A nanobody against a Bacteroides DUF1266 domain-containing protein

Target sequence: MRHMYQFQLMLLGIVLMFSSCGGQSEKRVIEDERLASYMLAGIYTLTGYEGEVEGVTGLFESNLPDTLASDFLSQMQEGYTDLLIFPFKEGTPKSSILRELKNSWGINNKEELLATLEELKNGLHQARFEKCLQAVKENGGDNADINAIDCAKYGIDKEDVAFVIKNFDKISATGIKAWDYARYANNVNMAQGAGLLTDVECDELMKSLLATARASYSDWKTYFSDFDMGRRFWGGDESNAEMFSRNAALLGSDNAYLIYKYIPLQVTE

Starting nanobody: DVQLQASGGGSVQAGGSLRLSCVASQNVLRKRYVGWYRQVPGSQRERVALIDYGDIKYAGSVEGRFTISRDNAKNSIYLQMNNLKPEDSAVYYCRASPKDEYWGQGTQVTVSS

The predicted pose of the binder on its target:
Amino acid sequence: MRHMYQFQLMLLGIVLMFSSCGGQSEKRVIEDERLASYMLAGIYTLTGYEGEVEGVTGLFESNLPDTLASDFLSQMQEGYTDLLIFPFKEGTPKSSILRELKNSWGINNKEELLATLEELKNGLHQARFEKCLQAVKENGGDNADINAIDCAKYGIDKEDVAFVIKNFDKISATGIKAWDYARYANNVNMAQGAGLLTDVECDELMKSLLATARASYSDWKTYFSDFDMGRRFWGGDESNAEMFSRNAALLGSDNAYLIYKYIPLQVTE
Amino acid sequence: DVQLQASGGGSVQAGGSLRLSCVASQNVLRKRYVGWYRQVPGSQRERVALIDYGDIKYAGSVEGRFTISRDNAKNSIYLQMNNLKPEDSAVYYCRASPKDEYWGQGTQVTVSS
Repeated sequence: MRHMYQFQLMLLGIVLMFSSCGGQSEKRVIEDERLASYMLAGIYTLTGYEGEVEGVTGLFESNLPDTLASDFLSQMQEGYTDLLIFPFKEGTPKSSILRELKNSWGINNKEELLATLEELKNGLHQARFEKCLQAVKENGGDNADINAIDCAKYGIDKEDVAFVIKNFDKISATGIKAWDYARYANNVNMAQGAGLLTDVECDELMKSLLATARASYSDWKTYFSDFDMGRRFWGGDESNAEMFSRNAALLGSDNAYLIYKYIPLQVTE
Repeated sequence: DVQLQASGGGSVQAGGSLRLSCVASQNVLRKRYVGWYRQVPGSQRERVALIDYGDIKYAGSVEGRFTISRDNAKNSIYLQMNNLKPEDSAVYYCRASPKDEYWGQGTQVTVSS
């Protein structure tokens, strides 16, 4: 609640100081490569205090009801920069972030962090998913018989293969790459909050990640759809499964109060 | 060389309990894709319990009866098996996957009715 309350007060202050009528209608794109890179973590950072991205869009809507106001895009950019870039503000206990890095990732220091980031960027979960997908494609696709697939030959688990069979018609050409990329981005943010990385080091890592993501993804919809597929393939945290699926769908939507509408993943120049 | 040593198998009656241990010669059990698998002759190896970083998943057939745990200080993972059934009889293998896949040599679990 404090992050959303603090954001709301800042946003209201800015709107009151610059309010003038007369928005101009034009297709609007914000050019902000730094913000674009941190948007890759949006499924983790934009869930707000209560875990729902809808809470974030609701606050923007309440404070910026006129999407055609002349300062709408600058206010969106400023607000989302505060939310997405270095989201662990000064009041967040460093020890809590370090505990999360240790418990969820086995990360105790900068060297282990950087090794984990390299694995994620190179397709940590995507690589296992691709082996399963290959096995399914070679053995009948969505009509495959799991009992006829020699999973040991492919170096995979039959349970993961069964998931791929069940979902075969829903798998994109990019697989689940976004699952690895979003987790890379979230770990960079946690590492910044924990003091393991400088702000400059974080920006360099996120720039590299954005270049990597752009090699595979043209749009946010596919990116977040792949994230949701990857989370379901991975199978952890089932208590929040429906929340993650709703949030991924919303982040990939055309919602006017999401920064994703105005900063495309792929730049055409 | 990385060595995984699985132990703690044996024979029990249905409803009994066993605790399996897997000890690594190096620190390979800390992070991802560590867990327990089982195999009966003529069947493919199946996943019983897996730790992937901080997250745990179980086979549906063992959920609520089996518990995986990890002790990083001892380079070990464990499988507590309660309320054992005859269909739990198998060779149980531990696994670690830091860069390459490593498998323990297996420990036999036999549950008599």

Residues are numbered sequentially along each chain, not by an antibody scheme. All structures and binding outcomes here are computed predictions, and none is an experimental measurement.

The site is largely helical. The binder's CDR2 lies against target S104, W105, L124, H125 and W234, while CDR1 reaches target E112 and R128. Binder Y37 and R47 in the framework, with R95 in CDR3, meet an acidic stretch of the target at D157, E159 and D160. Each trial mutates the best design so far, called the parent sequence.

Trial 1. With K31L/R95N introduced, predicted affinity falls sharply. In the parent, CDR1's K31 only grazes target W105, G106 and T116, while CDR3's R95 forms a salt bridge with target D157, despite lying near the target's positive R128. The variant has no reliable pose. Losing the bridge is a plausible cause, but two positive charges go at once and their effects cannot be separated.

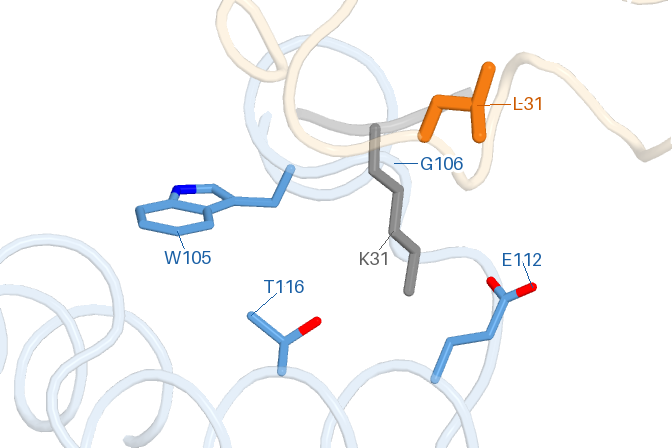
K31L near target W105, G106, E112 and T116, with the old side chain gray, the new one orange and target residues blue. Only one of the repeated predictions is pictured each time, with dashes for its possible hydrogen bonds; the text follows the consensus of the predictions, so the two can differ.

Trial 2. K57V seems to hurt predicted binding badly. This CDR2 lysine makes only glancing contact with target F233 and W234, yet with valine the model cannot place the binder with confidence. So light a contact does not explain so large a loss.

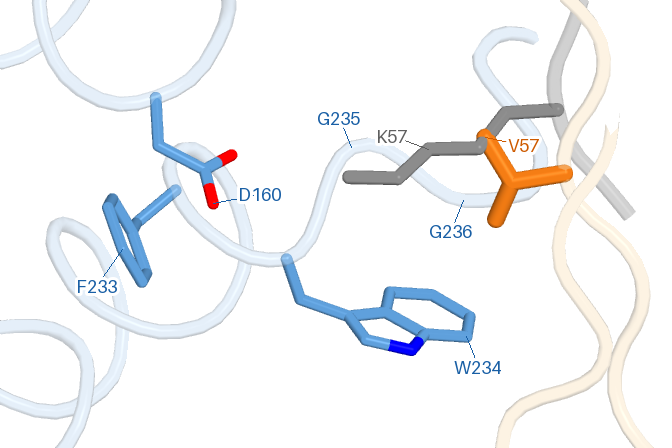
K57V near target D160, F233 and W234.

Trial 3. Y33V impairs modelled binding. The parent's CDR1 tyrosine rests against target R128, and the variant finds no dependable pose. An aromatic ring offers arginine a broad, flat surface, which a short, branched valine probably cannot replace.

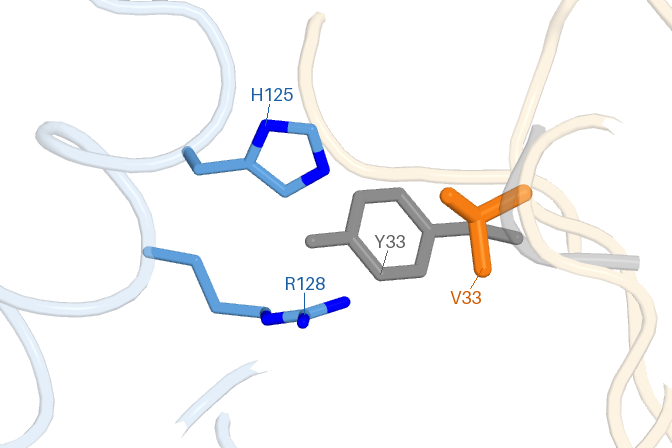
Y33V near target H125 and R128.

Trial 4. Once R30P/Y53R is introduced, the nanobody is predicted to be a much weaker binder, with no trustworthy pose. R30 in CDR1 pairs with target E112, and Y53 in CDR2 lies against target S104, W105 and L124. Proline removes the charge and restricts the backbone, while arginine brings a charge to a largely hydrophobic patch. Either could account for the loss.

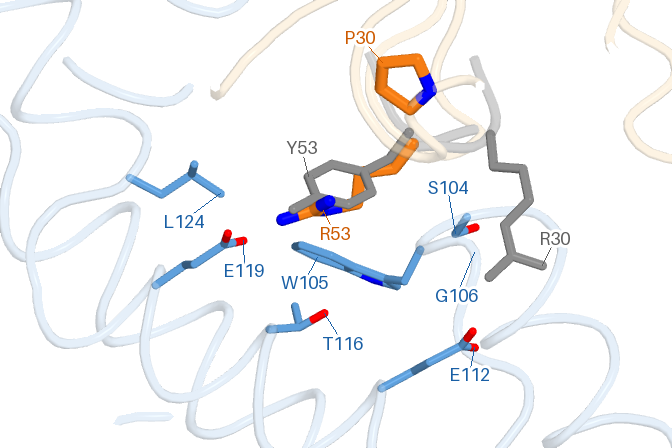
R30P/Y53R near target S104, W105, E112 and L124.

Trial 5. The D55K/S97W variant is predicted to bind the target more tightly. In CDR2, D55 lies against target W234, and lysine extends that contact to G235. Position 97 in CDR3 has no persistent contact as either serine or tryptophan. The pose shifts: binder D52 gains a salt bridge to target R128 and a hydrogen bond from its own backbone to W234. Binder R47 trades its backbone hydrogen bond to target E159 for a salt bridge, and binder R32 leaves target L124. The benefit may come from this reseating, and neither mutation can be credited alone. Both carry forward into the new parent sequence.

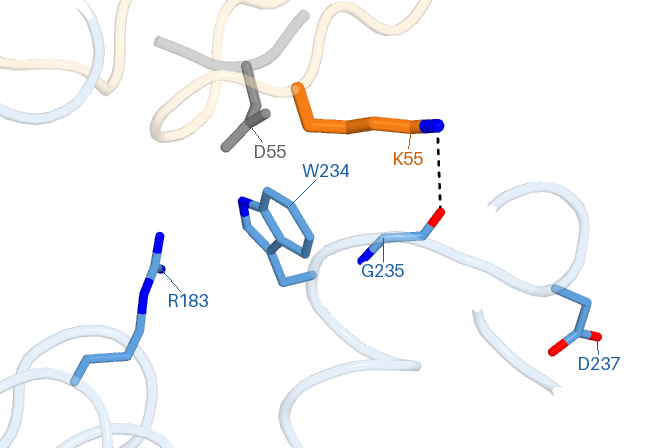
D55K near target R183, W234, G235 and D237.

Trial 6. With Y33R/Y53P introduced, computed affinity drops steeply and the pose becomes uncertain. In this parent, Y33 lies against target R128 and hydrogen-bonds to D157. Y53 covers target W105, L124 and H125, and its backbone bonds to W234. Arginine at 33 would face a like charge, while proline at 53 removes both the ring and the backbone NH. Both are plausible liabilities.

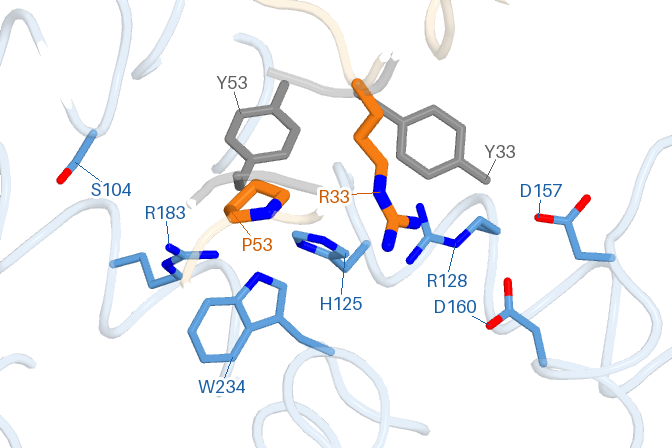
Y33R/Y53P near target H125, R128, D157 and W234.

Trial 7. D52V appears to do great harm to predicted binding. The CDR2 aspartate hydrogen-bonds to target H125, forms a salt bridge with R128 and bonds to W234 through its backbone. No convincing pose emerges with valine. It can make neither side-chain interaction, which suggests that this spot needs a polar partner.

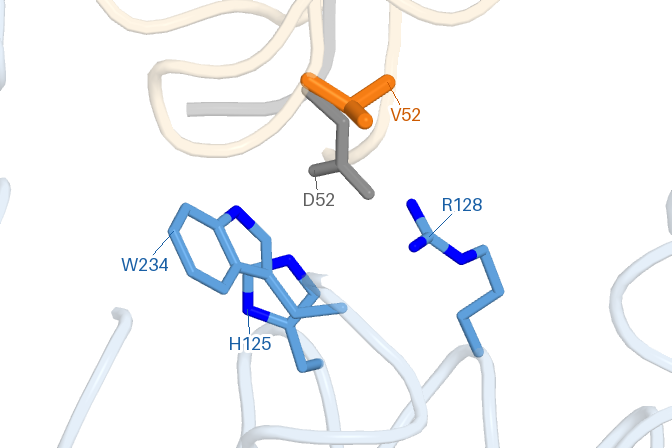
D52V near target H125, R128 and W234.

Trial 8. P98R improves modelled binding. The CDR3 proline has no lasting contact with the target, whereas arginine lies along target E119 and L124 and forms a salt bridge with E119. Binder Y53 gives up its contact with target H125. Arginine likely suits this spot because its aliphatic stem can cover the leucine while its tip pairs with the glutamate. P98R joins D55K/S97W in the parent sequence.

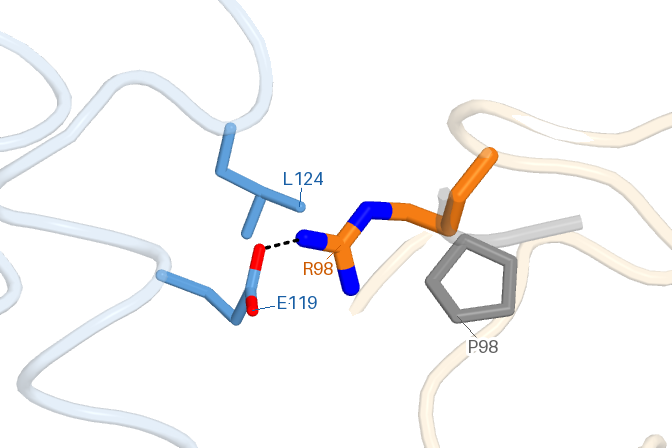
P98R near target E119 and L124.

Trial 9. Once D52E is introduced, the nanobody becomes a far weaker binder in the prediction. Glutamate keeps the hydrogen bond to target H125 but loses the R128 salt bridge and the backbone bond to W234. Binder Y33, which in this parent bonds to the backbone of target L124 and lies against H125 and R128, loses these contacts too. Framework Q44 and R47 gain interactions with target C151, E159 and D160, which do not compensate. The charge is unchanged, so the extra methylene probably disrupts a closely spaced network.

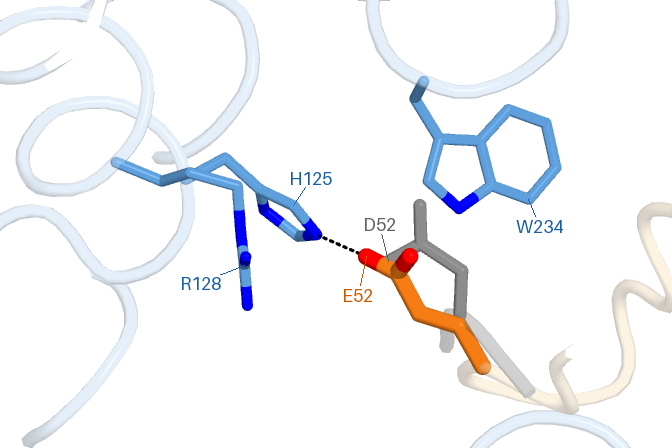
D52E near target H125, R128 and W234.

Trial 10. The Y33R/D52S variant is expected to bind much more loosely, and its placement is unreliable. Both parent residues engage target H125 and R128. Serine drops the charge that pairs with R128, and arginine replaces the ring beside it with another positive charge. Repulsion is a reasonable inference, though this trial isolates neither mutation.

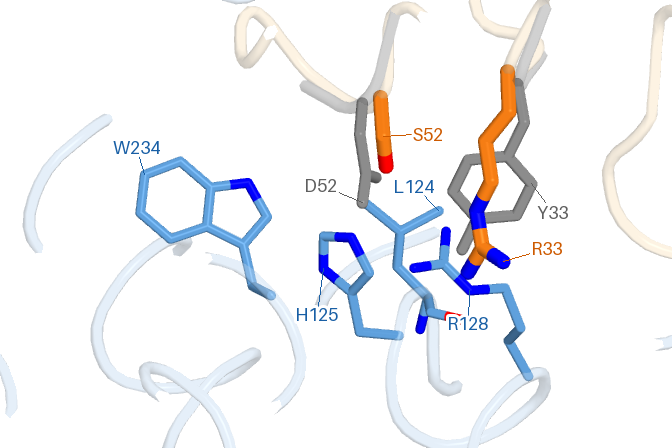
Y33R/D52S near target L124, H125, R128 and W234.

Trial 11. With G54Y introduced, predicted affinity falls a long way. G54 in CDR2 makes a backbone-to-backbone hydrogen bond with target S104, and the tyrosine variant has no credible pose. Glycine may be needed for so close an approach, or for a backbone conformation that other residues adopt poorly.

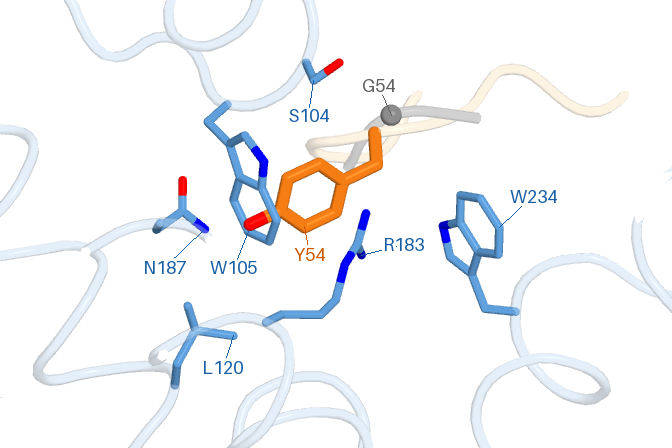
G54Y near target S104, W105, R183 and W234.

Trial 12. Y53M/G54A seems to hurt modelled binding severely, leaving the pose unresolved. In this parent, Y53 lies on target W105 and L124 and bonds through its backbone to R183 and W234, while G54 holds target S104. Methionine stays hydrophobic but lacks the flat ring, and alanine adds just a methyl group. Even these modest changes are not tolerated together, though either might be responsible.

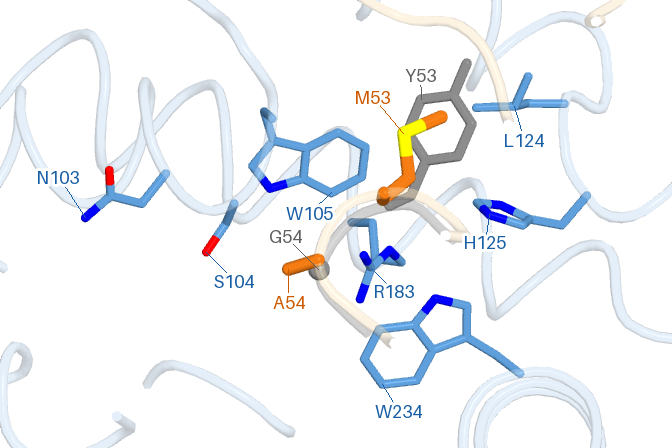
Y53M/G54A near target S104, W105, L124 and W234.

Trial 13. K31F greatly impairs predicted binding. The CDR1 lysine now lies against target E112, whereas phenylalanine makes no sustained contact. Target H125 also loses its contact with binder Y33 and gains one with Y53. As with K31L in trial 1, a hydrophobic residue replaces a positive one near an acidic surface. Lost electrostatic attraction may contribute, although the parent shows no salt bridge here.

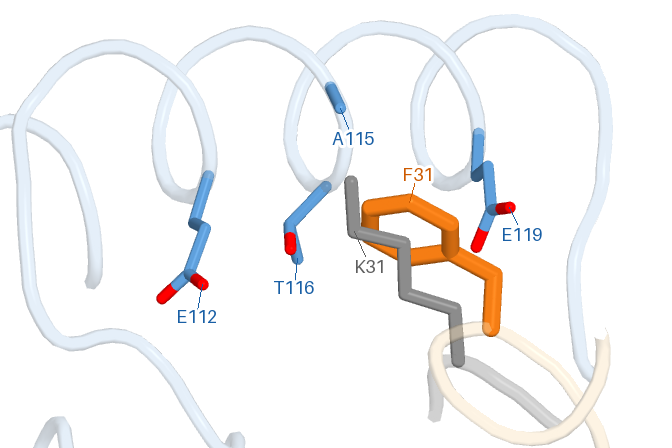
K31F near target E112, A115, T116 and E119.

Trial 14. Once G54T is introduced, the model predicts a much weaker binder and cannot settle on a pose. The parent's backbone bond to target S104 is again the contact at stake. Threonine is far smaller than tyrosine yet also fares badly, suggesting that position 54 has little tolerance for a side chain.

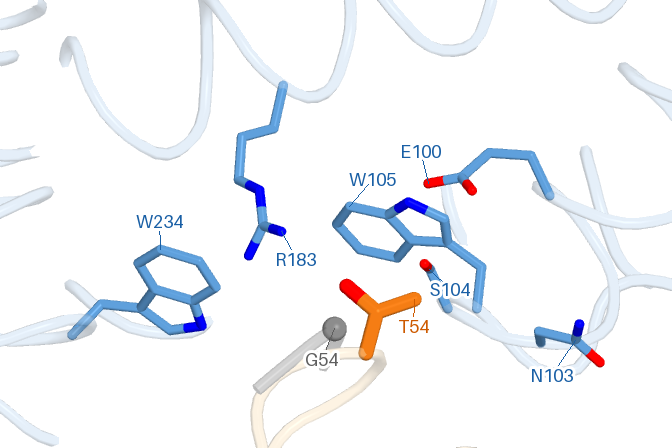
G54T near target N103, S104, W105 and W234.

Trial 15. The W97N/K99D variant is predicted to bind more loosely. In the parent's CDR3, W97 brushes target R128, G155 and D157, and K99 brushes target K131. Neither replacement holds a contact. Binder Y33 loses its interactions with target L124 and H125, and binder K31 moves from target E112 to a salt bridge with E119. Binder R32 and Q44 gain contacts with target W105 and C151, respectively. The effect may be indirect, through the seating of CDR1, and cannot be assigned to one mutation.

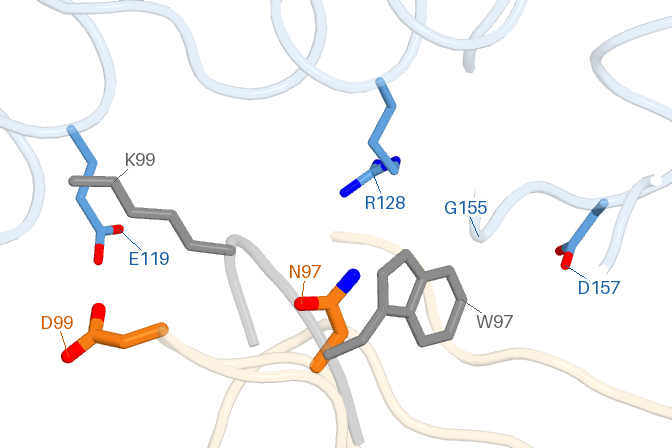
W97N/K99D near target E119, R128, G155 and D157.

The best design is that of trial 8, carrying D55K/S97W/P98R. It has a confidently modelled interface and is predicted to bind far better than the starting nanobody.

Final sequence: DVQLQASGGGSVQAGGSLRLSCVASQNVLRKRYVGWYRQVPGSQRERVALIDYGKIKYAGSVEGRFTISRDNAKNSIYLQMNNLKPEDSAVYYCRAWRKDEYWGQGTQVTVSS

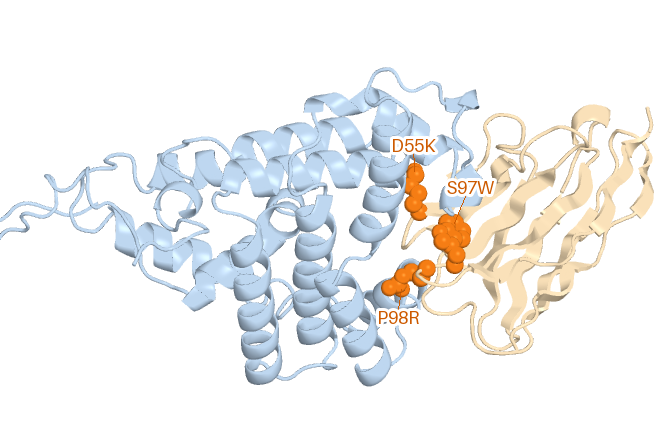
The final complex, with the target pale blue, the binder pale orange and side chains that differ from the start as orange spheres.

The predictions favor a precise fit around target H125 and R128, with an aromatic ring at binder position 33 and specifically aspartate at 52. Next to these, they favor glycine at 54 against target S104 and retaining tyrosine at 53 over W105 and L124, although Y53 is only ever changed alongside another residue.

Around this core, the favored design meets the target's acids with long, positive side chains: binder R30 and K31 at E112, R98 at E119, R47 at D157 and E159, and R95 at D157, which binder Y37 also hydrogen-bonds. Of these, only K31 and R98 are tested individually. Binder K55 and W97 are supported as a pair, and K57, which bonds to the backbone of target W234 in the final model, is best kept. The predictions disfavor hydrophobic replacements at 31, valine at 33 or 57, a longer or uncharged residue at 52, and adding a side chain at 54.